# Mutating a nanobody against a DUF1090 domain-containing protein

The target was a DUF1090 domain-containing protein from Comamonadaceae.

Target sequence: MKRDSSMTAFTRMLVATATALTFSSMAAAQQADPSECEQKRAGVTAEVEEAKAAGQTDRVRGLERALAEIKVSCTEPGQKAKRDRRVSQKEKDVTKRQHELEEAQRDGNADKIAKRQAKLKEAQDELAAARKK

Starting nanobody, numbered sequentially along the chain: QVQLVESGGGLVQAGGSLRLSCAASGSVSNIKQMGWYRQAPGKQRELVAAITSRGKLAYADSVKGRFTISRDNAKNTVYLQMNSLKPGDTAVYYCNLDKSVRGILQMYWGQGTQVTVSS

All structures and changes in binding described here were predicted by computation, and none was checked by experiment.

## Design 1: position 58

The first mutation was A to L at position 58, in the nanobody's CDR2, where alanine rested against the target's G108 and A110. The prediction was that leucine would badly compromise binding. No reliable model of the complex emerged, and the starting design remained the parent. Alanine sat close to a target loop, probably with too little room for a bulkier side chain.

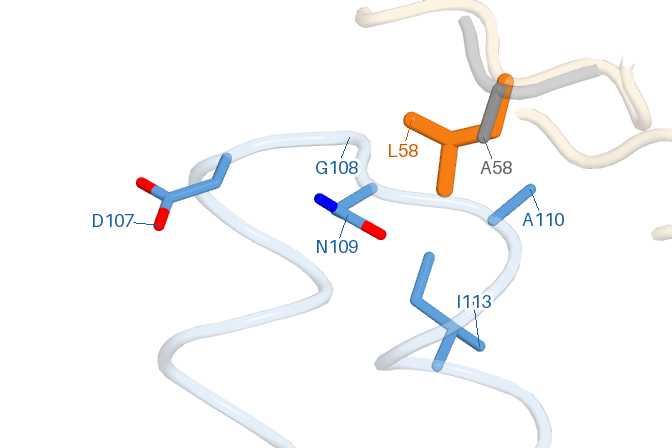
A to L at position 58, overlaid on the parent's pose near target G108 and A110, with the old side chain gray, the new one orange and target residues blue. Throughout, dashed lines are the polar contacts of just the one model drawn; some don't hold up in repeat predictions, and the text doesn't count them.

## Design 2: position 98

D to S at position 98 changed a CDR3 aspartate that hydrogen-bonded to the target's Q105 and Q117. For this target, the mutation was predicted to be strongly unfavorable. The binder could not be placed with confidence. Serine may have been too short to engage those glutamines or fill the space beside them.

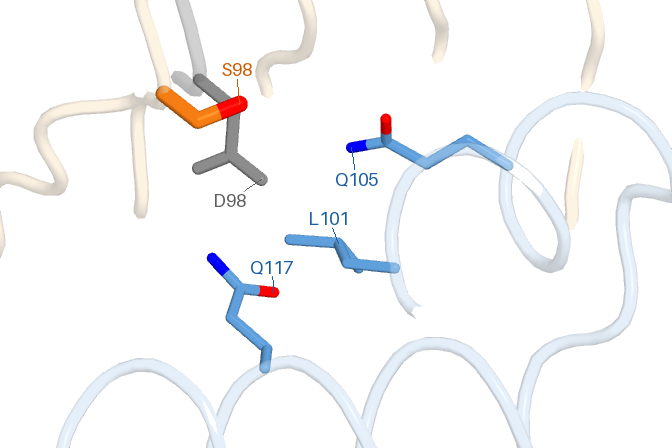
D to S at position 98, with target L101, Q105 and Q117.

## Design 3: position 107

M to T at position 107 replaced a CDR3 methionine lying against the target's Q117, L120 and K121. Compared with the parent, this design showed a large loss of predicted affinity.

Threonine only grazed Q117 and L120, and the binder's Y37, N96 and D98 all lost their hydrogen bonds to Q117. New packing, of binder L105 on target E102 and binder W109 on Q117, did not compensate. Methionine's long, greasy side chain probably helped seat CDR3 against the helix.

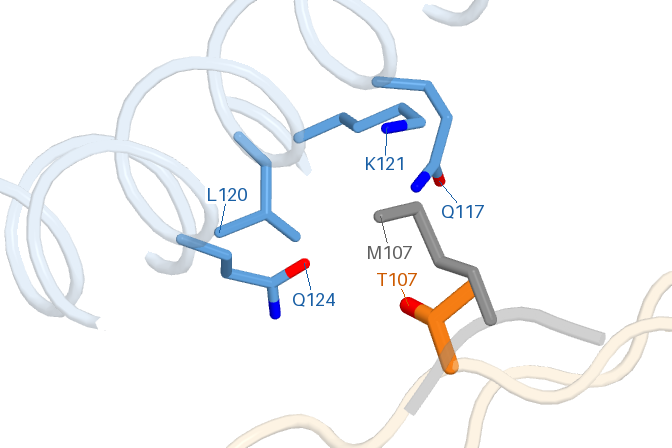
M to T at position 107, with target Q117, L120, K121 and Q124.

## Design 4: position 107

The same methionine, with its contacts to target Q117, L120 and K121, was changed by M to H at position 107. Carrying histidine, the nanobody was expected to be a much weaker binder than the parent. Its pose was uncertain. A rigid, polar ring is probably a poor substitute for a chain that can mold itself to a helix surface.

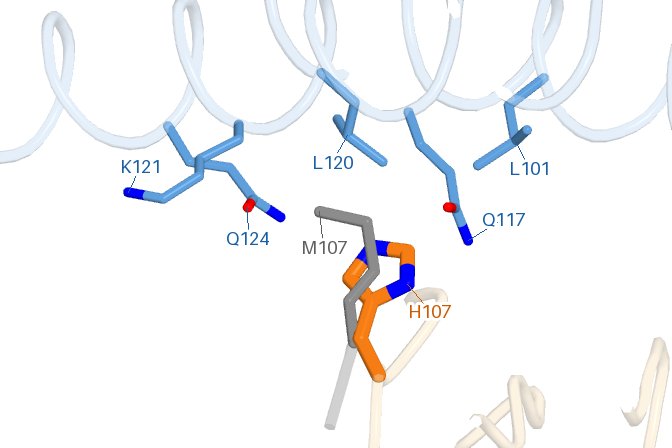
M to H at position 107, with target L101, Q117, L120, K121 and Q124.

## Design 5: position 57

L to N at position 57 swapped a CDR2 leucine that only brushed the target's G108. When we introduced it, predicted binding held steady, and the parent was kept. Asparagine made equally slight contact, so side-chain polarity seemed to matter little here.

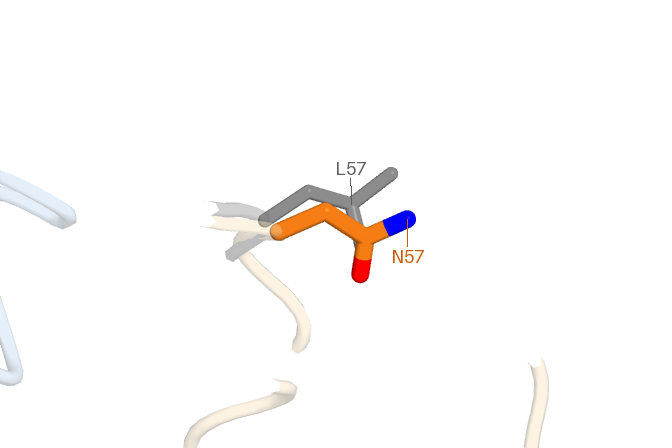
L to N at position 57, with no target residue near enough to draw.

## Design 6: position 33

Q to W at position 33 altered a CDR1 glutamine that both packed against and hydrogen-bonded to the target's Q105. With this mutation, binding was predicted to suffer.

Tryptophan kept the packing and reached target I113, but lost the hydrogen bond. Binder D98 also lost its bond to Q105, while binder A58 and L105 came away from target A110 and L101, respectively. The large ring apparently disturbed more than it added.

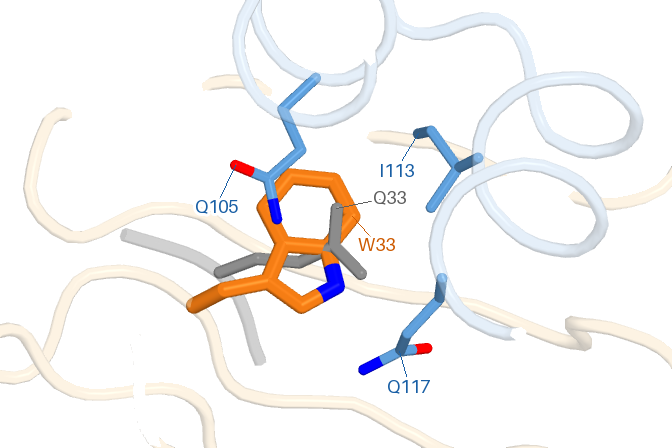
Q to W at position 33, with target Q105, I113 and Q117.

## Design 7: position 96

N to R at position 96 replaced an asparagine at the base of CDR3 that hydrogen-bonded to the target's Q117. The computed effect was highly unfavorable, and no dependable pose was found. Binder Y37, D98 and M107 also gathered around Q117, so a long, charged arginine may have had nowhere to go.

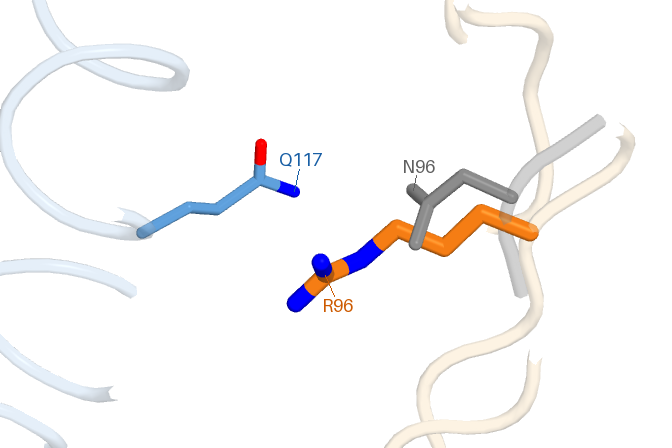
N to R at position 96, with target Q117.

## Design 8: position 107

M to E at position 107 put an acid in place of the methionine touching target Q117, L120 and K121. Relative to the parent, predicted affinity fell sharply, and the model gave no trustworthy binding arrangement. Glutamate could in principle pair with K121, but it would also bring charge near the hydrophobic L120. Like threonine and histidine, it probably could not reproduce methionine's nonpolar packing.

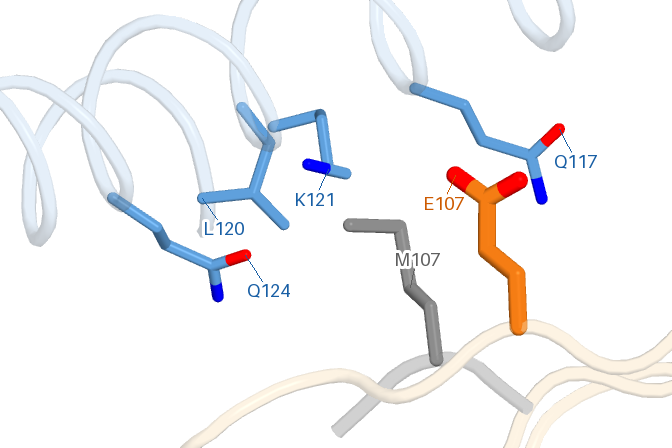
M to E at position 107, with target Q117, L120, K121 and Q124.

## Design 9: position 98

D to Y at position 98 exchanged the aspartate bonded to target Q105 and Q117 for an aromatic residue. With tyrosine, the nanobody was modelled as a far weaker binder than the parent, without a well-defined pose. Tyrosine was plausibly too large where serine had been too small.

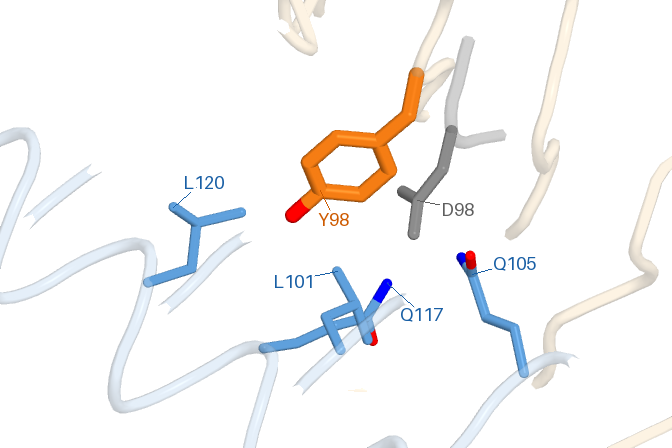
D to Y at position 98, with target L101, Q105, Q117 and L120.

## Design 10: position 58

A to S at position 58 added a hydroxyl to the alanine that rested on target G108 and A110. When we made this change, the model predicted tighter binding, and the design became the new parent.

Serine no longer packed against A110, but stayed on G108 and hydrogen-bonded to its backbone. Elsewhere, binder W109 picked up target Q117, and binder Q33 lost its hydrogen bond to target Q105. Glycine leaves its backbone accessible, and serine was probably small enough to exploit that where leucine would not fit.

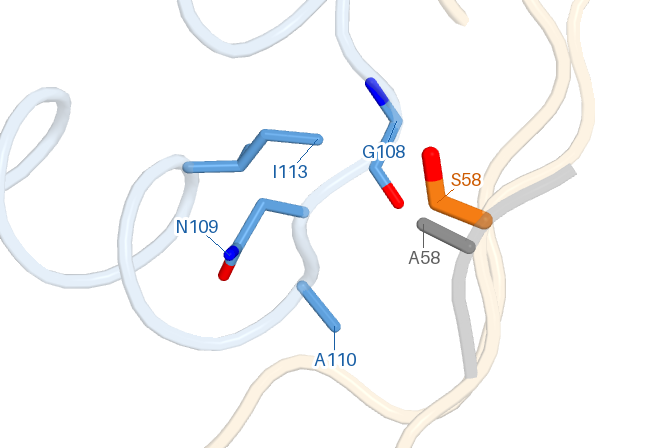
A to S at position 58, with target G108, N109, A110 and I113.

## Design 11: position 98

D to L at position 98 removed the carboxylate that hydrogen-bonded to target Q105 and Q117. Binding was predicted to improve, and this design, carrying both S58 and L98, took over as the parent.

Leucine packed against Q117, and binder Q33 regained its hydrogen bond to Q105. Some packing was lost: binder T52 on Q105, binder L105 on target L101, and binder W109 on Q117. Leucine branches at the same carbon as aspartate, so it may have filled the space without the cost of burying a charge. Alongside serine and tyrosine, both tested before S58 was present, it suggested that fit mattered more here than hydrogen bonding.

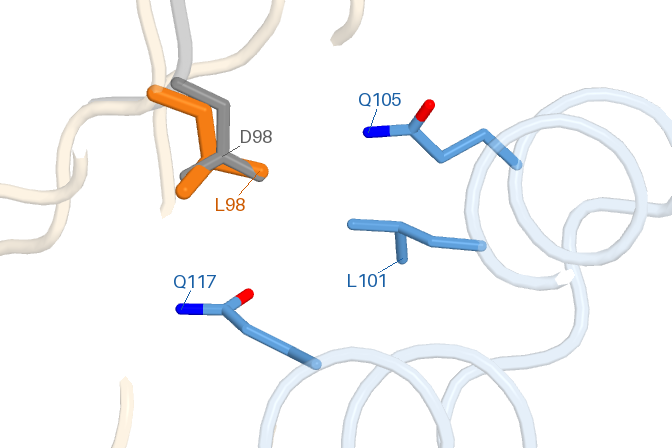
D to L at position 98, with target L101, Q105 and Q117.

## Design 12: position 104

I to L at position 104 changed a CDR3 isoleucine that had only glancing contact with the target's Q98. The predicted effect on binding was negligible, and the parent stayed. Leucine touched Q98 just as lightly, probably leaving the difference in branching little to act on.

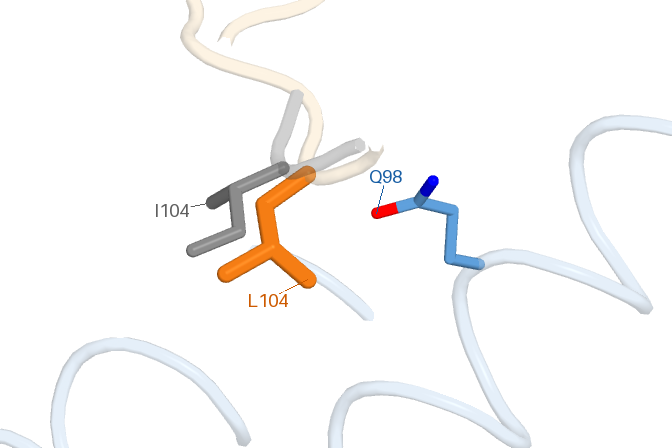
I to L at position 104, with target Q98.

## Design 13: position 54

R to G at position 54 removed a CDR2 side chain that had no consistent contact with the target. Next to the parent, this design showed essentially no change in computed affinity and was not carried forward. Glycine made no lasting contact either, and binder K56 slipped off target G108. The arginine appeared dispensable for binding.

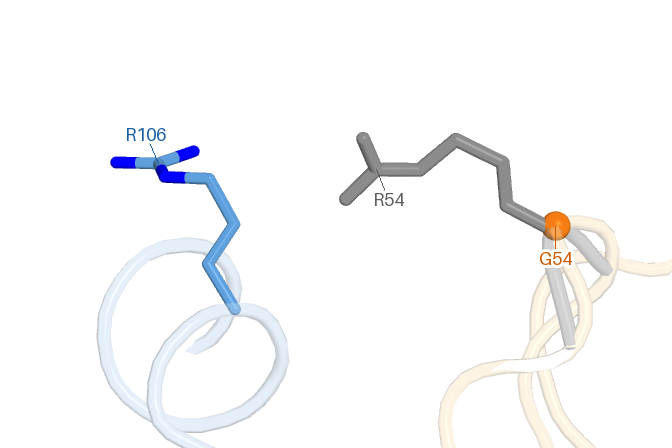
R to G at position 54, with target R106.

## Design 14: position 96

N to R at position 96 was tried again, now alongside S58 and L98, with the asparagine still hydrogen-bonded to target Q117. Carrying arginine, the nanobody was predicted to bind much more weakly than the parent. Once more, no reliable pose emerged. Arginine fared badly with either aspartate or leucine at binder position 98, consistent with a need for a compact polar residue at 96.

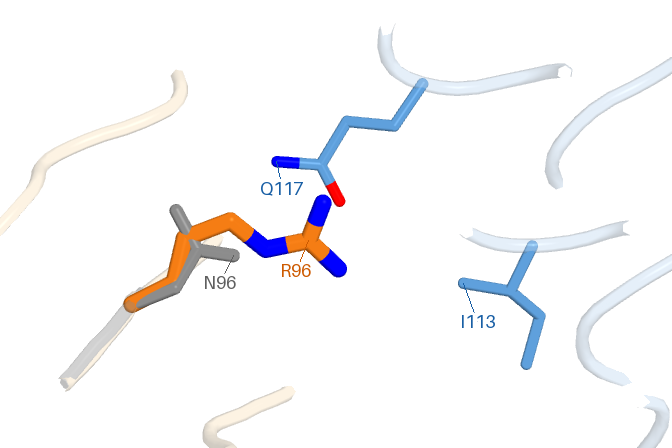
N to R at position 96, overlaid on the parent's pose, with target I113 and Q117.

## Design 15: position 98

L to F at position 98 enlarged the side chain packed against the target's Q117. When we introduced phenylalanine, predicted binding loosened, so leucine was retained.

The ring touched both L101 and Q117 on the target, and binder K56 gained contact with target R106. These added contacts do not explain the decline. Together with tyrosine, the result suggested that an aromatic ring was an awkward fit here.

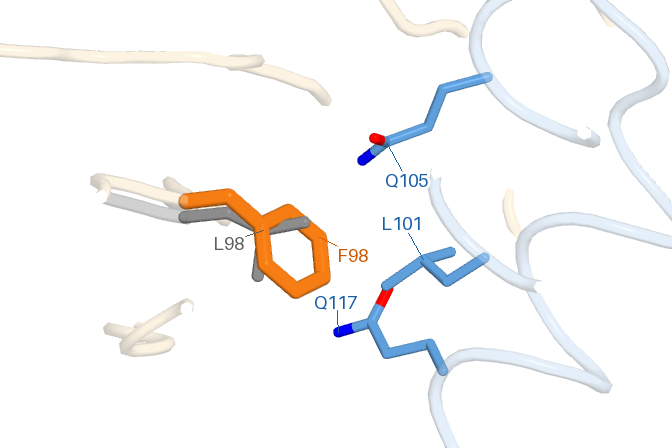
L to F at position 98, with target L101, Q105 and Q117.

## Design 16: position 58

S to Y at position 58 replaced the serine that packed on target G108 and hydrogen-bonded to its backbone. The model indicated that binding would be severely compromised, and it could not settle on a pose. Tyrosine also has a hydroxyl, but at the far end of a large ring. As with leucine, bulk was the likely problem.

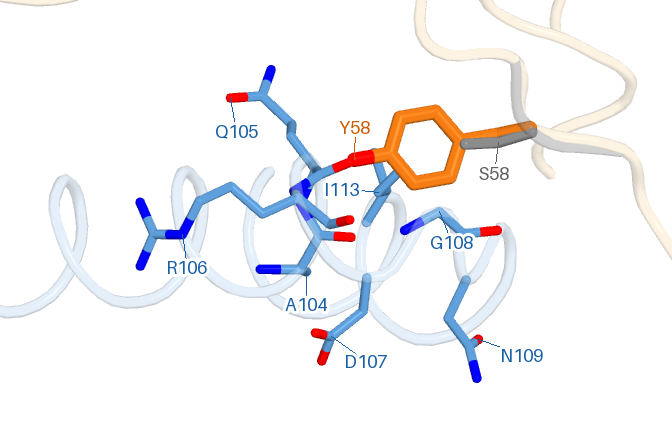
S to Y at position 58, overlaid on the parent's pose, with target residues A104 through N109, and I113.

## Design 17: position 57

L to M at position 57 changed the leucine that skimmed the target's G108. The mutation was computed to be about neutral and was not kept. Methionine had no persistent target contact, and binder K56 lost its packing on G108. As with asparagine, the position seemed too peripheral to matter much.

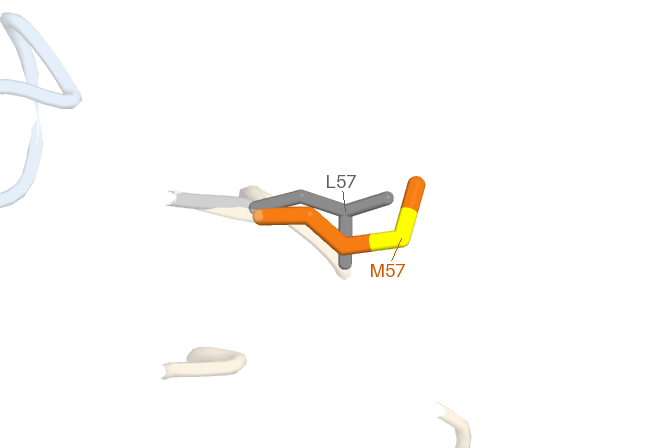
L to M at position 57, with the parent overlaid on the new pose and no target residue near enough to draw.

## Design 18: position 104

I to S at position 104 put a small polar residue in place of the isoleucine that grazed target Q98. Compared with the parent, predicted affinity was about the same, and the parent was retained. Serine only brushed the target's Q98 and Q124. This stretch of CDR3 hydrogen-bonded through the backbone of binder G103 and L105, which may explain why the side chain between them was so replaceable.

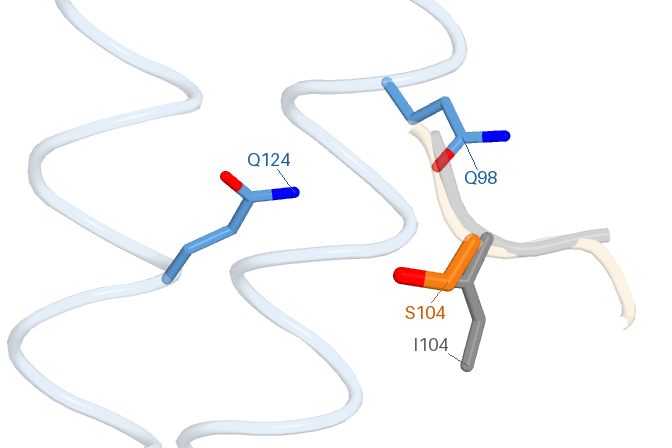
I to S at position 104, with target Q98 and Q124.

## The final design

The best design overall was design 11, combining A to S at position 58 with D to L at position 98. It had a confidently modelled interface and was predicted to bind far better than the starting nanobody.

Final sequence: QVQLVESGGGLVQAGGSLRLSCAASGSVSNIKQMGWYRQAPGKQRELVAAITSRGKLSYADSVKGRFTISRDNAKNTVYLQMNSLKPGDTAVYYCNLLKSVRGILQMYWGQGTQVTVSS

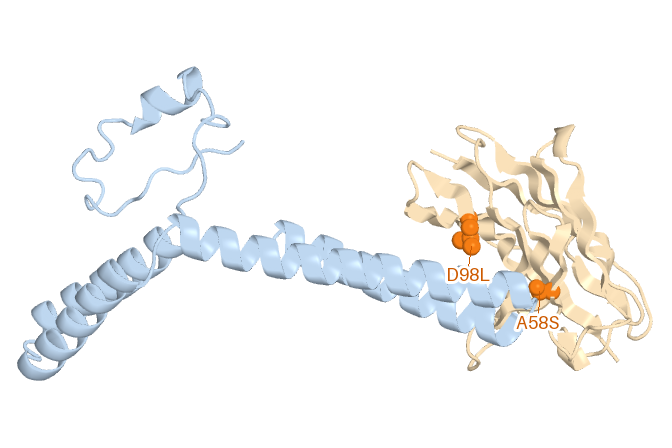
The final complex, with the target pale blue, the binder pale orange and the side chains that differ from the start shown as orange spheres.

## What this target wants from a binder

The predictions favored a close fit around the target's helical Q117. On the binder, that meant a compact hydrogen-bonding asparagine at 96, a medium-sized aliphatic leucine at 98, and a long, nonpolar methionine at 107 that also reached target L120 and K121. At the target's G108 loop, they favored a small residue at binder position 58, with serine best for its backbone hydrogen bond. Facing target Q105, glutamine was preferred to tryptophan at binder position 33.

Other binder residues supported the modelled interface but were never mutated. Framework Y37 hydrogen-bonded to target Q117 and packed on A114, framework L47 covered target A110 and I113, and K56 rested on target G108. The backbone of binder G103 bonded to target Q98, and that of binder L105 to both Q98 and Q124. L105 also packed against target Q98 and L120.

On the binder, the predictions argued against bulk at 33 and 58, arginine at 96, serine or aromatic rings at 98, and polar or charged replacements at 107. Positions 54, 57 and 104 tolerated the mutations tried, but offered no predicted gain.